# Changes to a minibinder against FliW

The target is the bacterial flagellar assembly factor FliW.

Target sequence: MKINTTRFGELEVDNSDIITFKDGLLGFEQLTKFFIVDPGDQTLILWIQSVDDASTAFPIIEPKIFKPDYSVKLLPAELTSLSLENLNEASIYTILTIPQVVTNMSANMKAPIVINNKTKVARQIVLQDSKLEVKYEMYTELKRYIVAYTSDDSVRTNVKLDNTATEATAQTQEQAPKTNPNQNAEA

Starting binder sequence: SRRAMVERIAAAFRRGRSLEELLRVAMRELGFDPDGPASDMTIAERAEVINLLLEALDYLRSQ

Here is the predicted structure of the unmutated complex.
């Protein structure tokens, strides 16, 4: 099928690639049908695009790319709601916030997207672990990705972000739809 | 070409450039001014810069 998008123009999308969120996303509960856009050839930051609203898409990334020890523990009712016995047959993504100062980018580790790869049924699930962060600043972890690659351990230990990066520059716009309404999580 | 951009960023890394410097190189490769107003870039354009940087890191790992 052909789907119009504000960010990517008209895209050809196979019906089998449509992902159904029965409860939508947080703050977008009325939007239940999405598909994943790769804006390049095998890029790491992907987009989850609404079928029904051309202007609504969120940048997403697989969290284990920057946090290999990230684990999702779903309640039994959450697994059942996705027709999953375990997470081996699921894809897990986190929604990104990419501000004007891109080194301040963050991932919502508290409310990942979980997709049953077989049925394409999905949910955004608020995890029970109180230590998980809605605003996990993962740019530093990308730097560790580089460090782990180098063949010289001394170079690895010396790689740091320039520490002048701040949120202090004017951040006038995020993407038009909020990435997660629970970023100001209820206390 | 995309491959040439990736290789130039990888070469900057091998010369010891910081991650912030590599981000600036990635911005220039895609035609953005790293000293310009950040408010002129869309979120998709910002994601594209980060994706180019990630591709260059992956290229380094494959060497």
């Amino acid at each position: 099928m052909k789907i119009n998008t504000t960010r990517f123009g008209e895209l050809e999308v196979d019906n089998s690639d449509i992902i159904t969120f029965k409860d939508g996303l947080l703050g977008f509960e009325q939007l239940t049908k999405f598909f994943i856009v790769d804006p390049g050839d095998q890029t790491l930051i992907l987009w989850i695009q609404s079928v029904d609203d051309a202007s609504t898409a969120f940048p997403i990334i697989e969290p284990k790319i920057f946090k290999p020890d990230y684990s999702v523990k779903l309640l039994p009712a959450e697994l059942t709601s996705l027709s999953l016995e375990n997470l081996n047959e699921a894809s897990i993504y986190t929604i990104l916030t990419i501000p004007q100062v891109v080194t301040n980018m963050s991932a919502n580790m508290k409310a990942p997207i979980v997709i049953n790869n077989k049925t394409k049924v999905a949910r955004q699930i608020v995890l029970q672990d109180s230590k998980l962060e809605v605003k996990y600043e993962m740019y530093t972890e990308l730097k560790r990705y580089i460090v782990a690659y180098t063949s010289d351990d001394s170079v690895r230990t010396n790689v740091k972000l320039d520490n002048t990066a701040t949120e202090a520059t004017a951040q006038t716009q995020e993407q038009a739809p909020k990435t997660n309404p629970n970023q100001n999580a209820e206390a | 070409s995309r491959r040439a951009m990736v290789e130039r960023i990888a070469a900057a890394f091998r010369r010891g450039r910081s991650l912030e410097e590599l981000l600036r190189v990635a911005m220039r490769e895609l035609g953005f001014d790293p000293d310009g107003p950040a408010s002129d870039m869309t979120i998709a354009e910002r994601a594209e810069v980060i994706n180019l940087l990630l591709e260059a890191l992956d290229y380094l790992r494959s060497q």

All structures and binding effects described here were computed, and none was measured.

## Round 1: R61P

The starting design served as the first reference. Its Arg61, near the end of helix 3, lay against the target's Tyr149 and was changed to proline. This was predicted to weaken binding greatly, so the reference stayed. No reliable complex emerged, perhaps because proline both removed the long side chain and disturbed the helix.

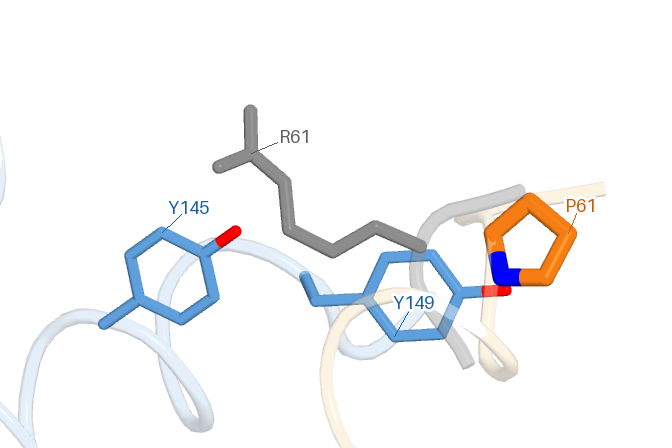
R61P overlaid on the reference pose near Tyr145 and Tyr149, with the old side chain gray, the new one orange and target residues blue. Dashes in these pictures mark polar contacts in a single prediction; the text counts only contacts that most of the models share.

## Round 2: I43T and S62I

In binder helix 3, Ile43 touched the target's Trp47, while Ser62 had no steady partner. Changing them to threonine and isoleucine was predicted to weaken binding, and both were dropped. The variant's placement was uncertain. Polar threonine may have suited the tryptophan ring less well, but neither change was tested alone.

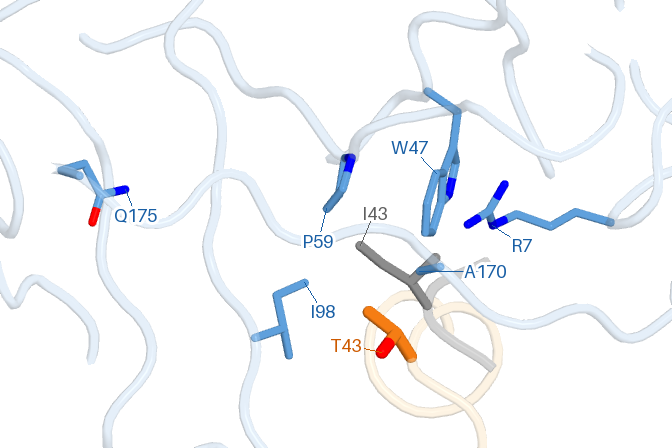
I43T near the target's Arg7, Trp47 and Ile98.

## Round 3: R46F and L54V

The binder's Arg46 hydrogen-bonded to the target backbone at Ile98 and Pro99 and also touched Gln100 and Val102. Further along helix 3, Leu54 met the target's Leu44, Ile45 and Leu142. Phenylalanine and valine in their places were predicted to weaken binding sharply and were not kept. With no dependable structure, the loss could not be divided between them.

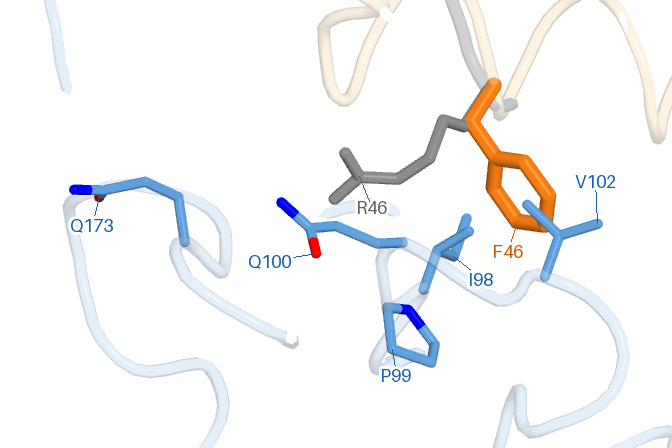
R46F overlaid on the reference pose beside the target's Ile98, Pro99, Gln100 and Val102.

## Round 4: L54V

Here the binder's Leu54 alone became valine, at the same hydrophobic patch. Predicted binding weakened greatly, and leucine stayed. The new contacts could not be established, but valine is shorter and less favorable in a helix, so it probably filled the site poorly. This change could have been enough to explain round 3.

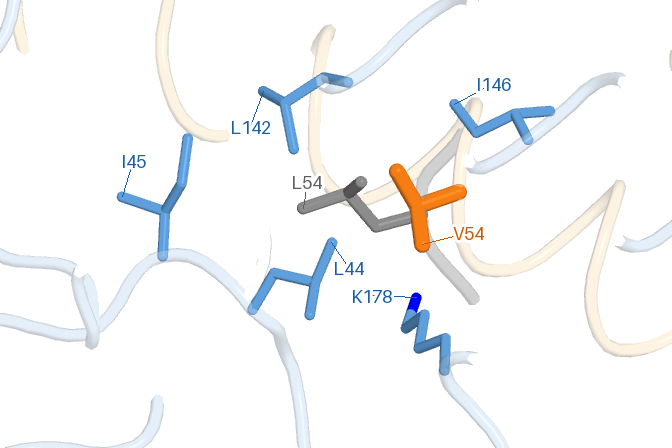
L54V among the target's Leu44, Ile45 and Leu142.

## Round 5: A47E and Q63W

Ala47 in binder helix 3 rested on the target's Trp47, whereas the terminal Gln63 made no lasting contact. Glutamate and tryptophan at these positions were predicted to weaken binding severely and were discarded. No trustworthy pose was found. A larger, charged residue may not have fitted against the target's ring, though the terminal change could also have contributed.

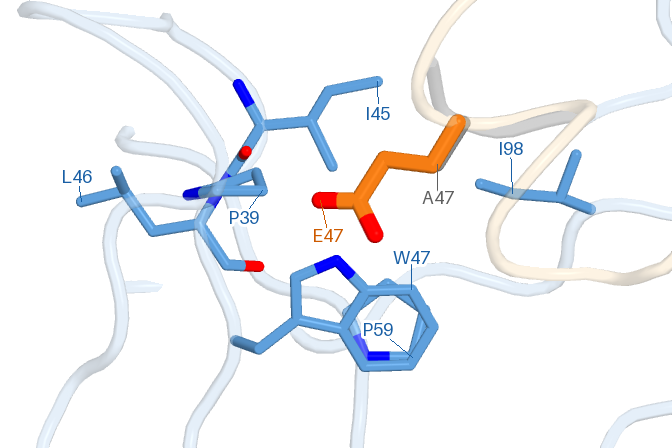
A47E overlaid on the reference pose near the target's Ile45, Trp47 and Ile98.

## Round 6: I43V and D58Y

The binder's Ile43, on the target's Trp47, became valine, and its Asp58, hydrogen-bonded to the target's Tyr145, became tyrosine. Together these changes were predicted to strengthen binding, and the variant became the reference.

Val43 kept the Trp47 contact and also touched the target's Gln171. Tyr58 gave up the hydrogen bond and lay against the target's Ile146. An aromatic ring may have covered this nonpolar surface better than aspartate did, but the gain could only be assigned to the pair.

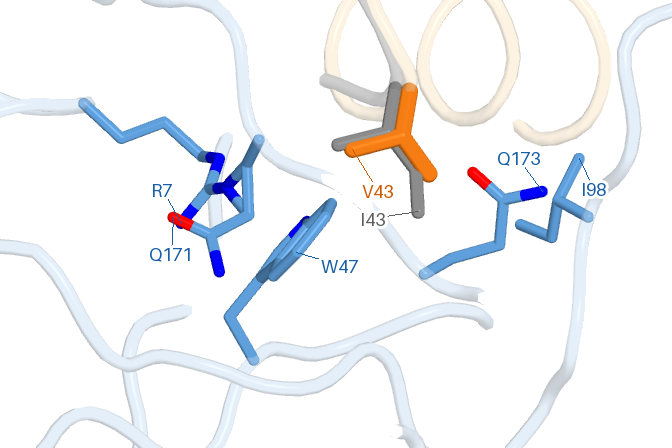
I43V near the target's Trp47 and Gln171, with the old binder overlaid on the new pose.

## Round 7: L57V

In the new reference, Leu57 of binder helix 3 touched the target's Lys143 and Ile146. Shortening it to valine was predicted to weaken binding greatly, so leucine was retained. Val57 met the target's Tyr145 instead, and the binder shifted. Its Phe13 and Leu60 gained contacts with the target's Ile146 and Tyr149, while its Leu19 lost a backbone hydrogen bond to Tyr139 and contact with Thr140. Leucine's reach probably helped seat the binder along this target helix.

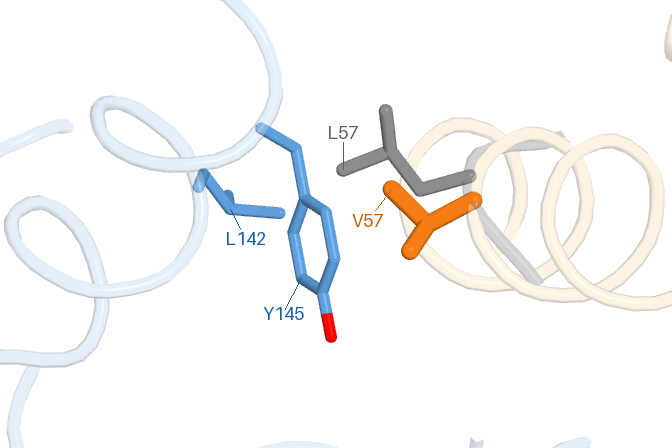
L57V near the target's Leu142 and Tyr145, with the old binder overlaid on the new pose.

## Round 8: F13G and L19Y

Phe13 in binder helix 1 touched the target's Lys143. Leu19 in helix 2 touched the target's Tyr139, Thr140 and Lys143, with a backbone hydrogen bond to Tyr139. Changing them to glycine and tyrosine was predicted to weaken binding sharply, and the reference stood. The variant could not be placed reliably. Glycine may have loosened helix 1, tyrosine may have been too bulky, or both.

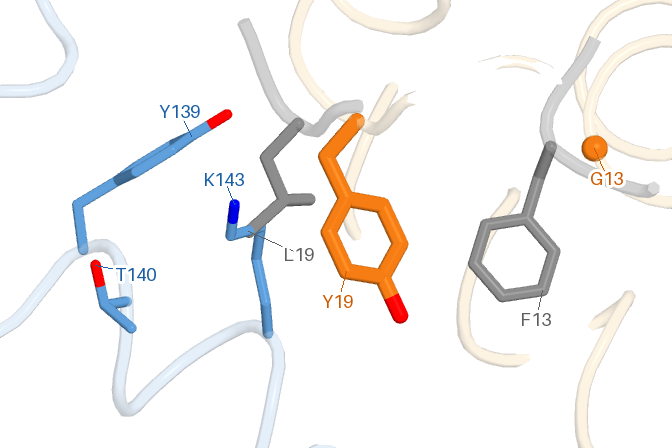
L19Y and F13G beside the target's Tyr139, Thr140 and Lys143.

## Round 9: L19M

The binder's Leu19, with those same partners, was next changed to methionine. A large strengthening of binding was predicted, and L19M joined I43V and D58Y in the reference.

Met19 kept the backbone hydrogen bond and the contacts with the target's Tyr139 and Lys143, but no longer touched Thr140. The contacts alone did not explain the gain. Possibly the flexible, unbranched side chain settled against the target with less strain.

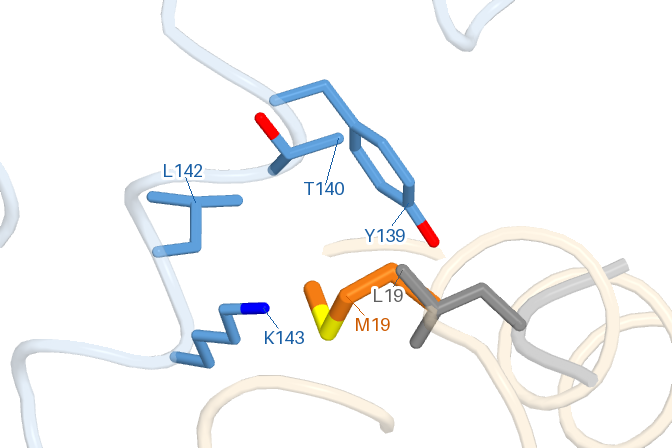
L19M beside the target's Tyr139, Thr140, Leu142 and Lys143.

## Round 10: N51A

Asn51, midway along binder helix 3, touched the target's Thr43 and Ile45 and hydrogen-bonded to the backbone of Leu44 and Ile45. Alanine here was predicted to weaken binding greatly and was not adopted.

Only the Ile45 contact survived, and the binder moved. Its Leu23 and Leu54 lost the target's Tyr139 and Leu44, respectively, although its Arg61 gained a backbone hydrogen bond to Tyr149. The asparagine amide likely held the helix in register by pairing with the target loop's backbone, which a methyl group cannot do.

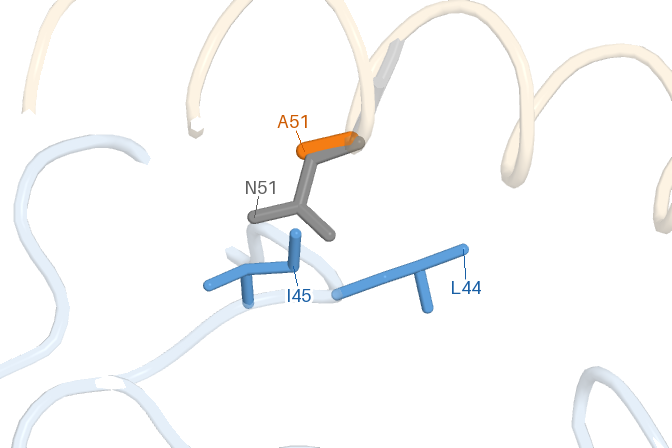
N51A near the target's Leu44 and Ile45, with the old binder overlaid on the new pose.

## Round 11: R46F

The binder's Arg46, still bonded to the target backbone at Ile98 and Pro99, now became phenylalanine on its own. The prediction was for much weaker binding, so arginine remained. No convincing complex was obtained. Phenylalanine's ring cannot donate those hydrogen bonds, which probably cost the binder its hold on this loop.

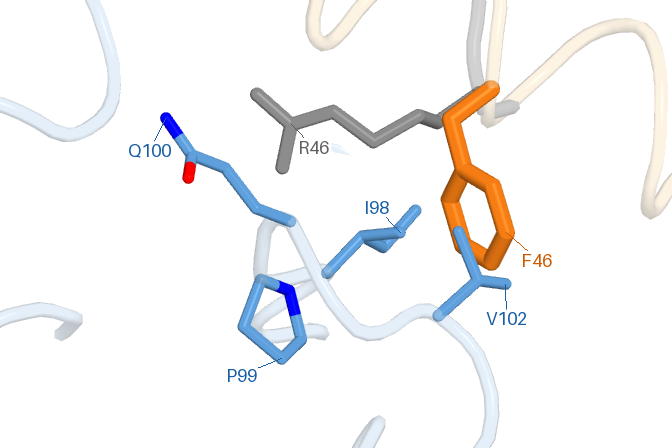
R46F overlaid on the reference pose by the target's Ile98, Pro99, Gln100 and Val102.

## Round 12: R46V and Y58H

Valine replaced the binder's Arg46 at that same loop, and histidine replaced its Tyr58, which by now rested on the target's Tyr145. The pair was predicted to weaken binding severely and was set aside.

Val46 touched the target's Ile98 and Val102 without hydrogen bonds, and His58 only grazed Tyr145. The target's Ile98 lost the binder's Ile50 but gained Val43, and the binder's Arg61 hydrogen-bonded to the Tyr149 backbone. Given round 11, losing arginine was a likely cause, though histidine may have added to the cost.

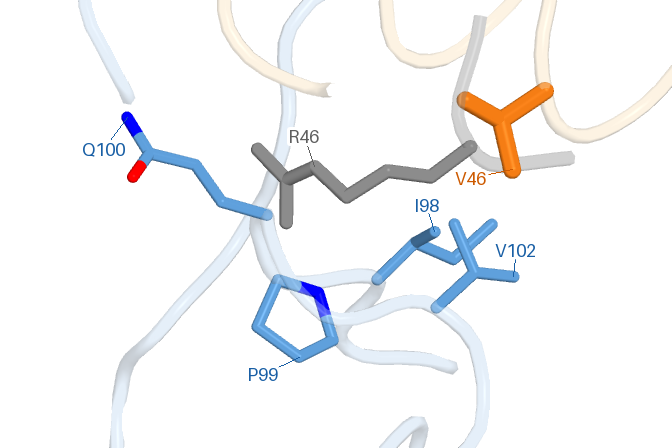
R46V beside the target's Ile98, Pro99, Gln100 and Val102.

## Round 13: L23I

Leu23 in binder helix 2 bridged the target's Val102 and Tyr139. Its isomer isoleucine was predicted to weaken binding greatly, leaving the reference as it was. The pose was unresolved. Since the two residues are the same size, branching nearer the backbone may have spoiled the fit.

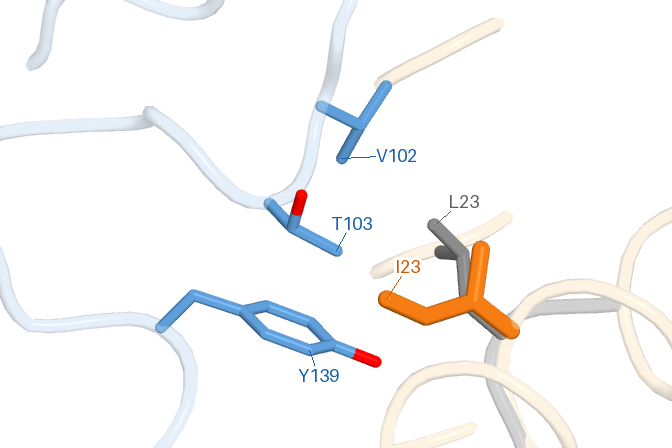
L23I overlaid on the reference pose near the target's Val102, Thr103 and Tyr139.

## Round 14: L23A

The same bridging leucine was trimmed to alanine. Binding was predicted to weaken sharply, and Leu23 was kept. Ala23 only brushed the target's Val102 and Thr103, and the binder changed position. Together with round 13, this suggested that the site needed both leucine's reach and its shape.

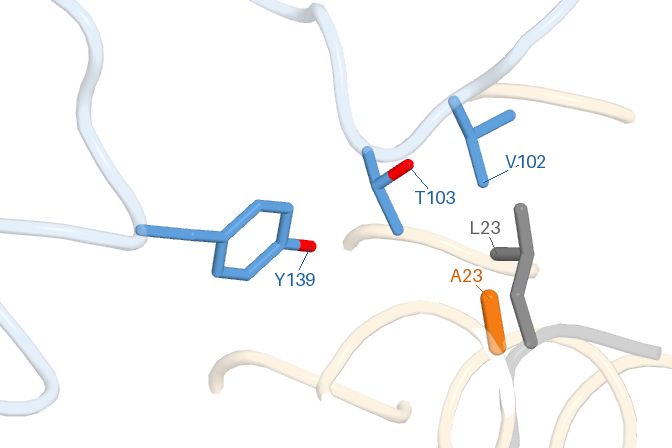
L23A near the target's Val102, Thr103 and Tyr139.

## Round 15: L53R and R61Q

In binder helix 3, Leu53 lay against the target's Tyr139, while Arg61 now made only glancing contact with the target's Tyr145, Ile146 and Asp153. Arginine and glutamine in their places were predicted to weaken binding greatly, and neither was carried forward. The bound arrangement was unclear. A charge at the nonpolar position 53 seemed the likelier cause, but the changes were not separated.

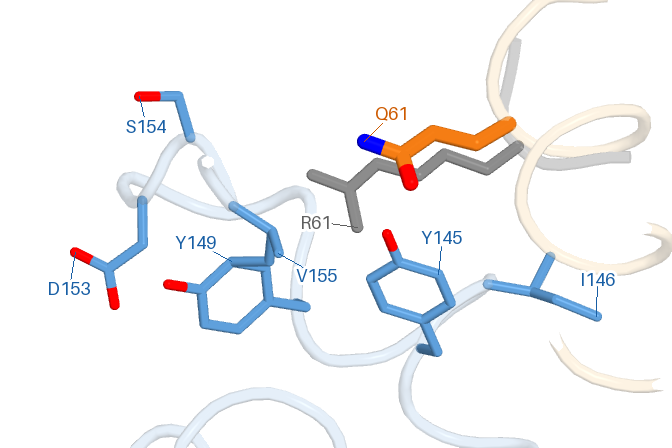
R61Q overlaid on the reference pose near the target's Tyr145, Ile146, Tyr149 and Asp153.

## The final design: L19M, I43V and D58Y

The best design was the reference from round 9. It was predicted to bind far more strongly than the start, and its interface was modelled with confidence.

Final binder sequence: SRRAMVERIAAAFRRGRSMEELLRVAMRELGFDPDGPASDMTVAERAEVINLLLEALYYLRSQ

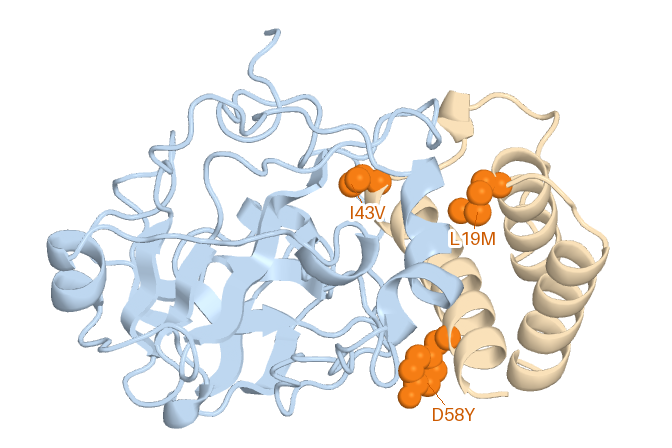
The final complex, with the target pale blue, the binder pale orange and the side chains that differ from the start as orange spheres.

## What FliW wants from a binder

The predictions favored two polar anchors on binder helix 3, each bonded to the backbone of a target loop: Arg46 at Ile98 and Pro99, and Asn51 at Leu44 and Ile45. Between them, the binder's untested Ile50 touched both loops.

Around these anchors, the models preferred closely fitted nonpolar side chains. On the binder, that meant leucine at 23, 54 and 57, and methionine at 19 against the target's Tyr139 and Lys143. Valine at 43 and tyrosine at 58 were favored as a pair. Support for keeping the binder's Phe13, Ala47 and Leu53 also came only from paired changes.

The predictions argued against shortening the interface leucines or making them beta-branched, removing either anchor's hydrogen bonds, and putting proline at 61. Less certainly, they disfavored charged side chains at binder positions 47 and 53, which faced aromatic rings on the target.